The starting design is a 118-residue nanobody that sits against heat shock protein 15 using its CDR3 loop, parts of CDR1 and CDR2, and one face of its framework. All structures and effects on binding here come from computation rather than experiment. Numbering is sequential along each chain, not an antibody scheme.

Target: MRIDKYLWCVRYYKTRNIATEACKKGHIRINGEAAKASKEVFPQDKIQIRKDQITYEIVVNDLPESRVGAKLVDLYRTDNTPPEAFEQAQAQQQAQEYYRKKGEGRPTKKDRRELEQFLENE

Starting nanobody: ELQLVESGGGLVQAGGSLTVSCAASGFTFSSYDMHWSRQAPGKERELVATILDDGSAYYADTVKGRFTISRDNAKNTLYLQMNSLKPEDTAMYYCARKEPGLFGPRYWGQGTQVTVSG

In silico complex, binder last:
């Protein structure tokens, strides 16, 4: 399976074309080496993904046949990204997808912003 | 504050069974998807099983049919029942809370060692 298709299947990019462009920009590494969009991936490959000021570090578990539902992505990749990578991102506009449970049911202005950012990244 | 404490690991003979558990505190346990991962010596950490907040469970192919993930939301406890154990299952087993969304940080426990002999 091509790396650009794989990254789209496990939902790092909204479209395959965006994943292809990320490869061309040098944002994707397989086992430490920059990957062309056509590079094949195999189980146990280590992939680095530079996206939104975060370098994700993942391991390929298995190769999906098609784009995977959000709840099932973990079956096909293991996310080993260090927590400090997320701390370095800092900016709320670059924040990761995030759900918060609210006991009172009254969201704050910050909570609505975080929900909007999460929904934009779906 | 978030805490995940795994327990129940040990030495077991091939073909045997073992249940590991994870005590969770500092968050609303029932609202989160949880998973078990493992790391064998010299290998990368890999997903073993995941359980969603609605109780739906999914397994890596290497353990499907042998392992069962479950949760007790009243006790804030995650379980992994491991049957028909093989030497290849020897690893440190980690409980993790999955953050909402695809790309949030993972929060791991300290792990519990499972060693399968024979």
């Amino acid at each position: 399976m091509r790396i650009d298709k794989y990254l789209w299947c496990v939902r790092y990019y909204k479209t395959r074309n965006i994943a292809t462009e990320a490869c061309k920009k040098g944002h994707i590494r397989i086992n430490g080496e920059a990957a062309k969009a056509s590079k094949e991936v195999f189980p146990q490959d280590k992939i680095q993904i530079r996206k939104d000021q975060i370098t994700y570090e993942i391991v390929v578990n298995d190769l999906p046949e098609s784009r995977v539902g959000a709840k099932l992505v973990d079956l096909y990749r293991t996310d080993n990204t260090p927590p400090e990578a997320f701390e370095q991102a800092q900016a709320q506009q670059q924040a990761q997808e995030y759900y918060r449970k609210k006991g009172e049911g009254r969201p704050t202005k910050k909570d609505r912003r975080e929900l909007e950012q999460f929904l934009e990244n779906e | 504050e978030l805490q995940l404490v795994e327990s129940g690991g040990g030495l077991v003979q091939a073909g045997g069974s073992l249940t590991v558990s994870c005590a969770a505190s500092g968050f609303t346990f029932s609202s989160y998807d949880m998973h078990w991962s493992r790391q064998a010596p010299g290998k990368e950490r890999e997903l073993v099983a995941t359980i969603l907040d609605d109780g739906s469970a999914y397994y890596a192919d290497t353990v499907k049919g042998r392992f069962t993930i479950s949760r007790d939301n009243a006790k804030n406890t995650l379980y992994l029942q491991m049957n028909s154990l093989k030497p290849e299952d020897t690893a440190m087993y980690y409980c993790a809370r999955k953050e909402p969304g695809l790309f949030g940080p993972r929060y791991w426990g300290q792990g519990t060692q499972v060693t399968v002999s024979g």

In CDR3, Leu102 lies against target Arg11 and Val73, Phe103 against target Arg11, Tyr12 and Tyr56, and Pro105 against target Phe86. Binder Lys98 and Arg106 both form salt bridges with target Asp74, while binder Asp33 pairs with target Lys71. Binder Leu47, Leu52 and Tyr58 cover the target's Lys71 to Leu75 stretch, and framework Glu44 reaches target Lys46.

The first mutant, G104Q, is expected to be a weaker binder than the start. The glycine only grazes target Asp79 and Phe86, and with glutamine there is no reliable pose to inspect. This version of the loop may need glycine's small size or backbone freedom.

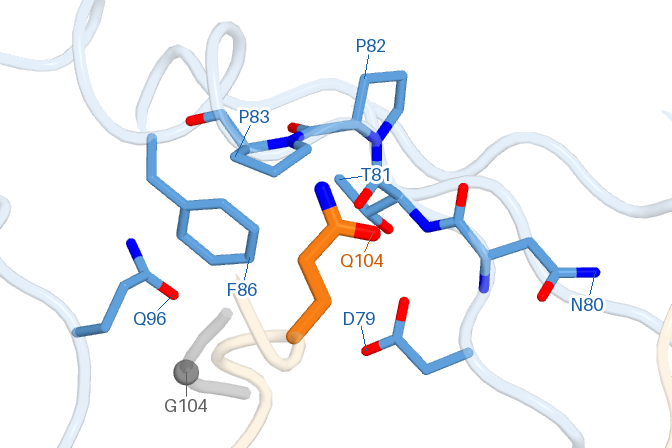
G104Q overlaid on the earlier pose near target Asp79 and Phe86, with the old side chain gray, the new one orange and target residues blue. Each close-up shows one of several predicted models, with close polar atoms joined by dashes; the text counts only contacts that most of the models share.

D33Y/L102P/G104Q is computed to be strongly unfavorable. It gives up the salt bridge to target Lys71 and the leucine lying on target Arg11 and Val73, besides replacing the glycine. The complex cannot be modelled with confidence, so the cost of each mutation is unclear.

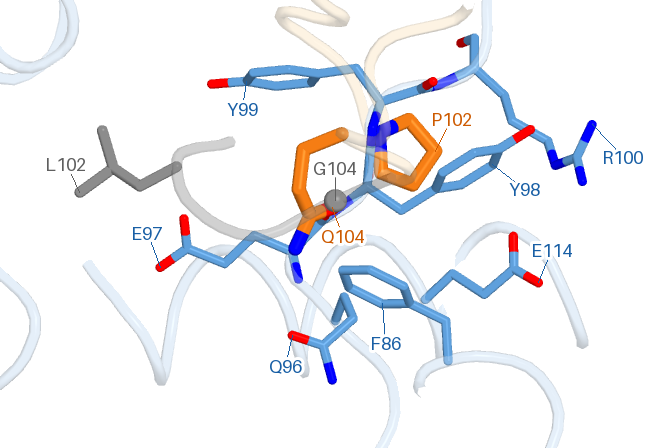
L102P and G104Q overlaid on the earlier pose, with target Phe86, Gln96 and Tyr99.

For F103R, the predicted effect is strongly negative. The phenyl ring rests among target Arg11, Tyr12 and Tyr56, whereas the arginine mutant finds no dependable placement. Trading an aromatic surface for a positive charge next to a target arginine is a plausible cause.

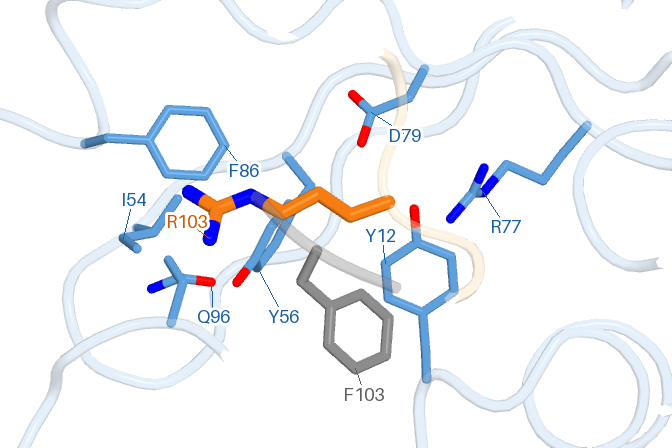
F103R overlaid on the earlier pose, with target Tyr12, Ile54 and Tyr56.

P100W is expected to weaken binding. The proline makes only glancing contact with target Phe118, and the mutant's pose is uncertain. With so little contact to lose, the cause may be tryptophan's bulk or a change in loop shape.

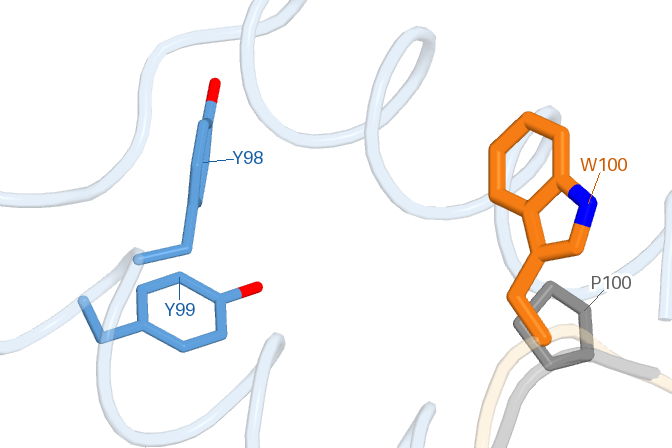
P100W with target Tyr98 and Tyr99.

D33Y/L102P/R106T is computed to be favorable and becomes the best design so far. Tyr33 lies against target Lys71 in place of the salt bridge. Pro102 loses leucine's contact with target Arg11 but keeps Val73 and the backbone hydrogen bond to Arg77. Thr106 just brushes target Asp79 and Pro83, giving up arginine's bridge to Asp74 but also its likely repulsion from Arg77.

The pose shifts as well: binder Lys98 loses its bridge to target Asp74 and nears Arg77, binder Pro105 gains target Pro83, and binder Glu44 adds a backbone hydrogen bond to target Gln44. No single mutation can take the credit, and all three carry forward.

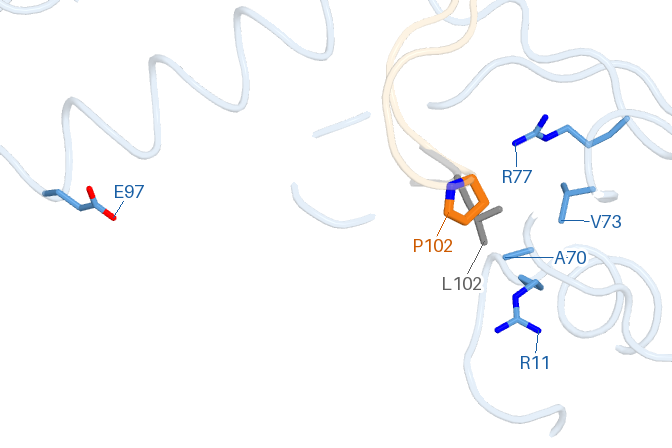
L102P with target Arg11, Val73 and Arg77.

On this new background, T50V has a negative predicted effect. Threonine and valine are similar in size and both only skim target Leu75, so the contacts do not explain the result.

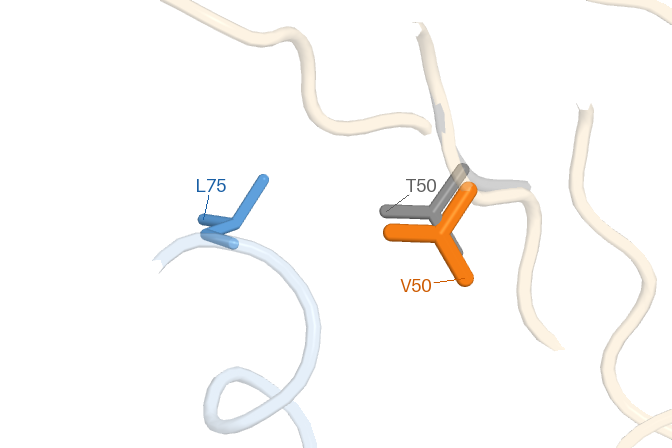
T50V beside target Leu75.

Y58W/K98D/F103M is expected to be a much weaker binder. Aspartate might have relieved the like-charge pairing of binder Lys98 with target Arg77, but the mutant also alters two aromatic contacts, Tyr58 on target Leu72 and Leu75, and Phe103 on target Arg11, Tyr12 and Tyr56. No trustworthy pose emerges, and the effects cannot be separated.

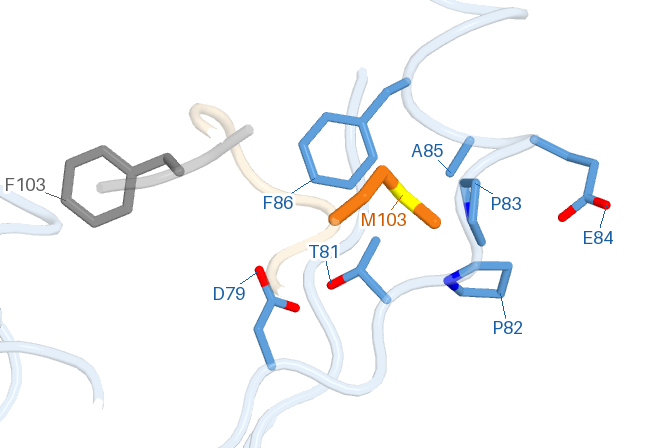
F103M overlaid on the earlier pose, with target Asp79, Pro83 and Phe86.

T106H is computed to be highly unfavorable. Histidine makes fuller contact with target Asp79 than threonine does, and binder Leu47 and Lys98 regain target Asp74. However, framework Trp108 comes off target Thr78. The larger ring may disturb neighboring packing by more than the new contacts repay.

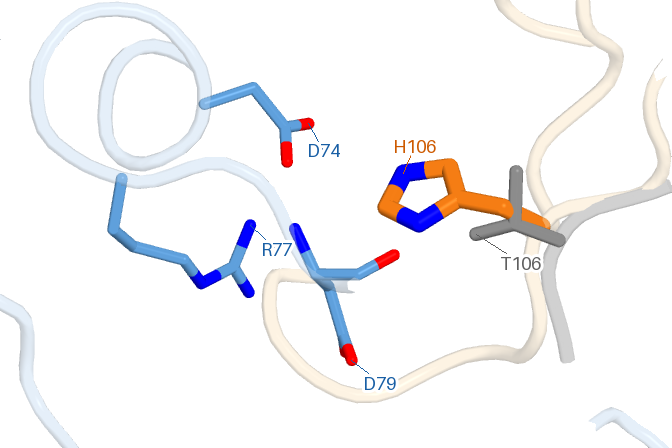
T106H with target Asp74, Arg77 and Asp79, the old binder overlaid on the new pose.

The predicted effect of P105W is strongly negative. Proline fits against target Pro83 and Phe86, and the tryptophan mutant has no well-defined pose. A compact ring that also restrains the backbone probably suits this helix surface better than a large indole.

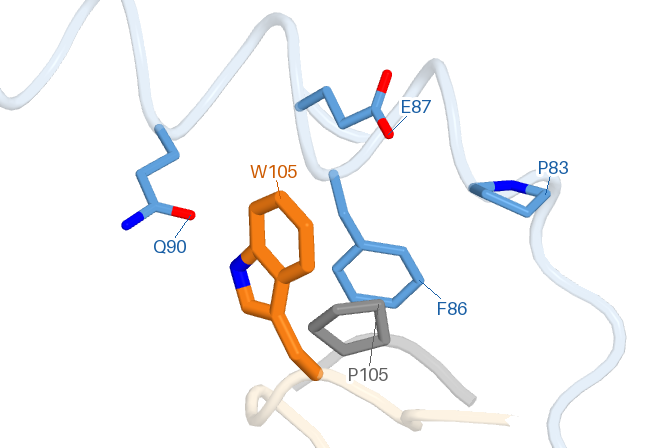
P105W with target Pro83, Phe86 and Glu87.

S31D/F103G/P105T is expected to bind far more weakly. Binder Ser31 has no consistent target contact, but the other mutations remove the ring on target Tyr12 and Tyr56 and the proline on target Pro83 and Phe86. Lost nonpolar packing is a reasonable guess, though there is no reliable structure to check.

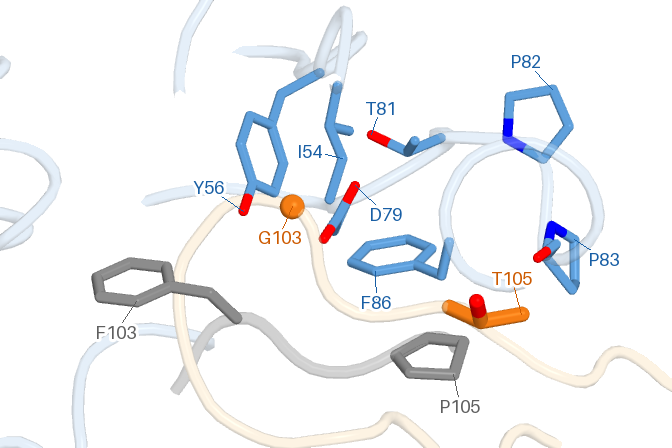
F103G and P105T overlaid on the earlier pose, with target Tyr56, Pro83 and Phe86.

G104Q, now added to D33Y/L102P/R106T, is computed to be strongly favorable and joins the best design so far. Like glycine, the glutamine hardly touches target Asp79 and Phe86. The changes are in its neighbors: binder Pro100 settles on target Ala70, binder Gly101 forms a backbone-to-backbone hydrogen bond with that alanine, and binder Pro102 takes over contact with target Arg11 from Phe103 while losing its hydrogen bond to target Arg77.

Glutamine therefore seems to act through loop shape. The same mutation is unfavorable in the starting design, so its predicted value depends on the surrounding sequence.

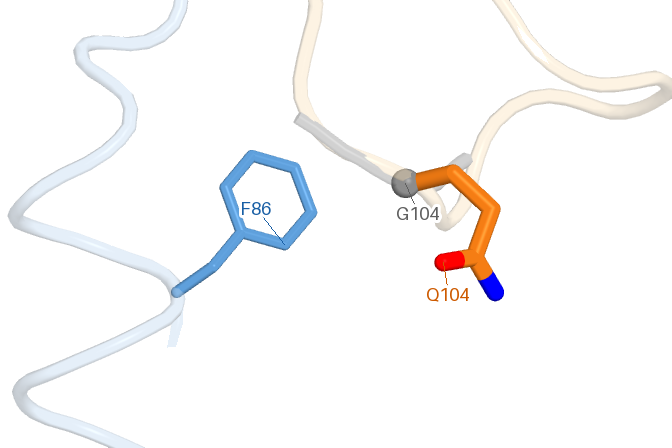
G104Q beside target Phe86.

Y33W/P100L/F103Y has a large negative predicted effect. It enlarges three binder residues that are already in contact: Tyr33 with target Lys71, Pro100 with target Ala70, and Phe103 with target Tyr12, Lys51 and Tyr56. Crowding is possible, but the pose is too uncertain to say where.

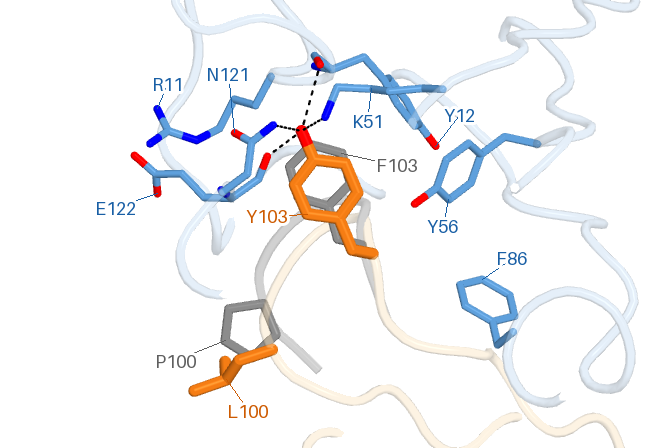
F103Y and P100L with target Arg11, Tyr12, Lys51 and Tyr56.

P105V is expected to be a much weaker binder, and it yields no convincing pose. Valine is nonpolar and close to proline in size, which suggests that contact with target Pro83 and Phe86 depends on proline's ring shape or backbone restraint.

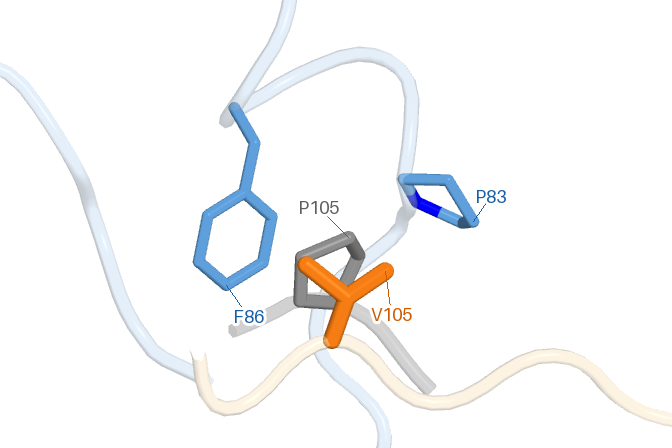
P105V overlaid on the earlier pose, with target Pro83 and Phe86.

P102E is computed to be very unfavorable. Where proline lies against target Arg11 and Tyr12, glutamate forms a salt bridge with Arg11 and touches Ala70. Meanwhile binder Pro100 and Gly101 lose their hold on target Ala70, and binder Phe103 trades target Lys51 for Arg11. The new charge pair apparently cannot make up for the rearranged loop.

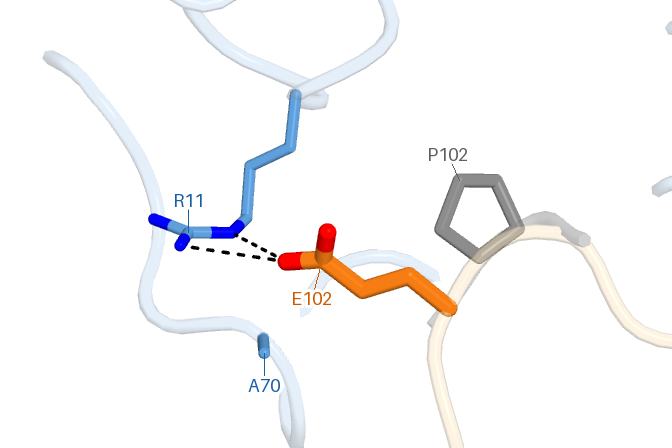
P102E with target Arg11 and Ala70, the old binder overlaid on the new pose.

With P105E, the predicted effect is strongly negative. The mutant cannot be placed reliably, but it would put a flexible, charged side chain where proline meets the nonpolar rings of target Pro83 and Phe86, probably a poor match.

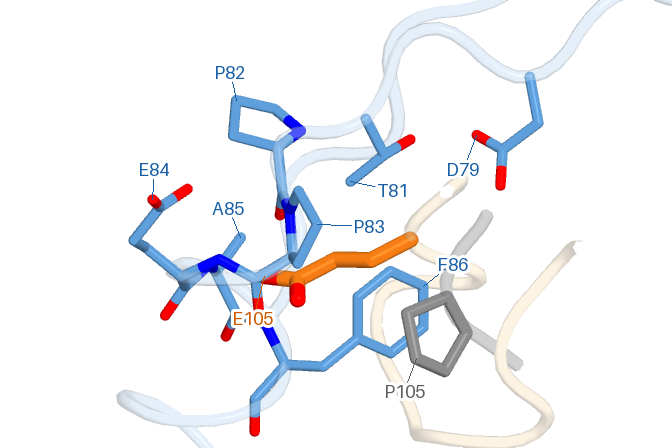
P105E overlaid on the earlier pose, with target Asp79, Pro83 and Phe86.

F103Y alone is expected to weaken binding greatly. Tyrosine keeps the contacts with target Tyr12, Lys51 and Tyr56 and adds hydrogen bonds to the backbone of target Arg11 and Tyr12. Further along the loop, though, binder Thr106 loses the hydrogen bond and packing it now has with target Asp79. Accommodating the hydroxyl may strain the loop, although the contacts only partly explain so large a loss.

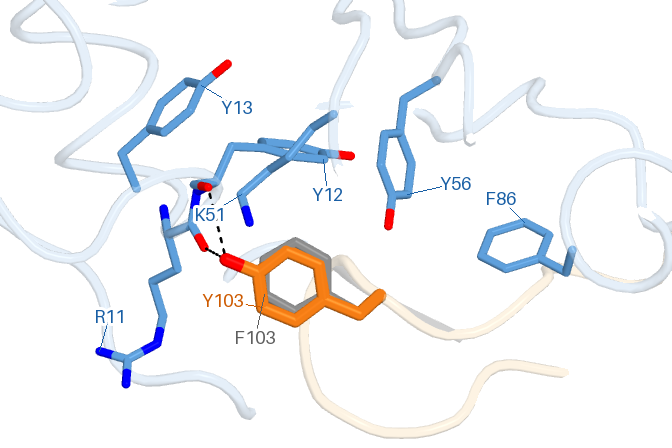
F103Y with target Arg11, Tyr12, Lys51 and Tyr56.

K98R has a positive predicted effect and is carried into the best design so far. Lysine touches target Asp74 without forming a salt bridge, while arginine keeps the contact and adds the bridge. Both sit near the like charge of target Arg77. Arginine's longer reach and broad guanidinium group probably meet the carboxylate more easily.

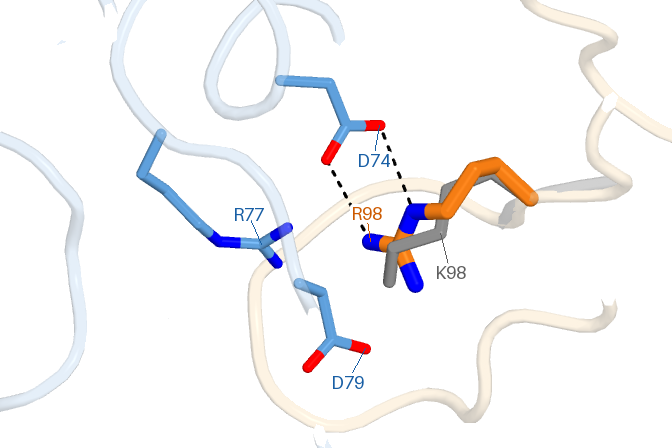
K98R with target Asp74, Arg77 and Asp79.

E99R is computed to be roughly neutral and is not kept. Neither side chain contacts the target consistently, which fits the indifference to a charge reversal. Binder Arg98 gains a salt bridge to target Asp79, without evident benefit.

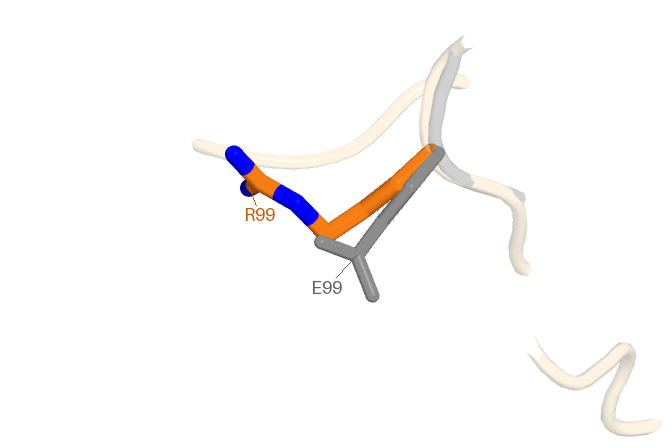
E99R, with no target residue close enough to be drawn.

P105I is expected to be a far weaker binder. Isoleucine keeps target Phe86 but loses Pro83, and the pose shifts. New contacts form, including binder Phe103 on target Phe86, but binder Pro100 leaves target Ala70, Arg98 no longer packs against target Asp74, and Glu44 loses its backbone hydrogen bond to target Gln44. The proline seems to help position the whole interface.

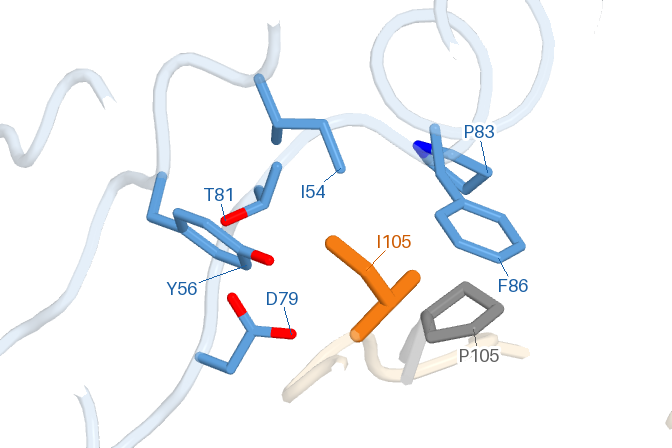
P105I with target Tyr56, Pro83 and Phe86.

The best design overall is D33Y/K98R/L102P/G104Q/R106T. It has a confidently modelled interface and is expected to be a much stronger binder than the start.

Final nanobody: ELQLVESGGGLVQAGGSLTVSCAASGFTFSSYYMHWSRQAPGKERELVATILDDGSAYYADTVKGRFTISRDNAKNTLYLQMNSLKPEDTAMYYCARREPGPFQPTYWGQGTQVTVSG

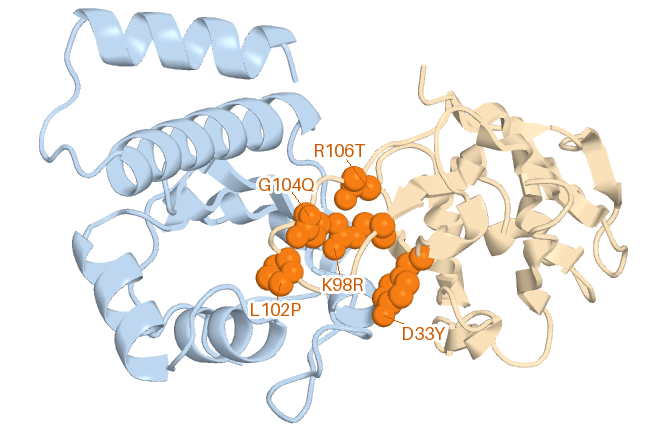
The whole final complex, with the target pale blue, the binder pale orange and the side chains that differ from the start as orange spheres.

Against this target, the predictions favor a precisely shaped CDR3 built around Phe103 and Pro105. Position 103 wants a plain phenyl ring against target Tyr12, Lys51 and Tyr56, and position 105 wants proline against target Pro83 and Phe86. Prolines at binder positions 100 and 102, together with Gln104 in this background, go with a loop that lies on target Ala70, Arg11 and Tyr12. Arginine is preferred at 98 to pair with target Asp74, and a small polar threonine at 106 to meet target Asp79.

Outside CDR3, the favored design puts Tyr33 and Leu52 on target Lys71, Tyr58 and Leu47 on the target's Leu72 and Leu75 patch, and framework Glu44 and Trp108 along the target's strands, though none of these is tested alone. The predictions argue against arginine or even tyrosine at 103, bulky, branched or acidic replacements at 105, large rings at 100 or 106, and valine at 50. They also discourage adding a salt bridge or hydrogen bond at the price of the loop's existing contacts.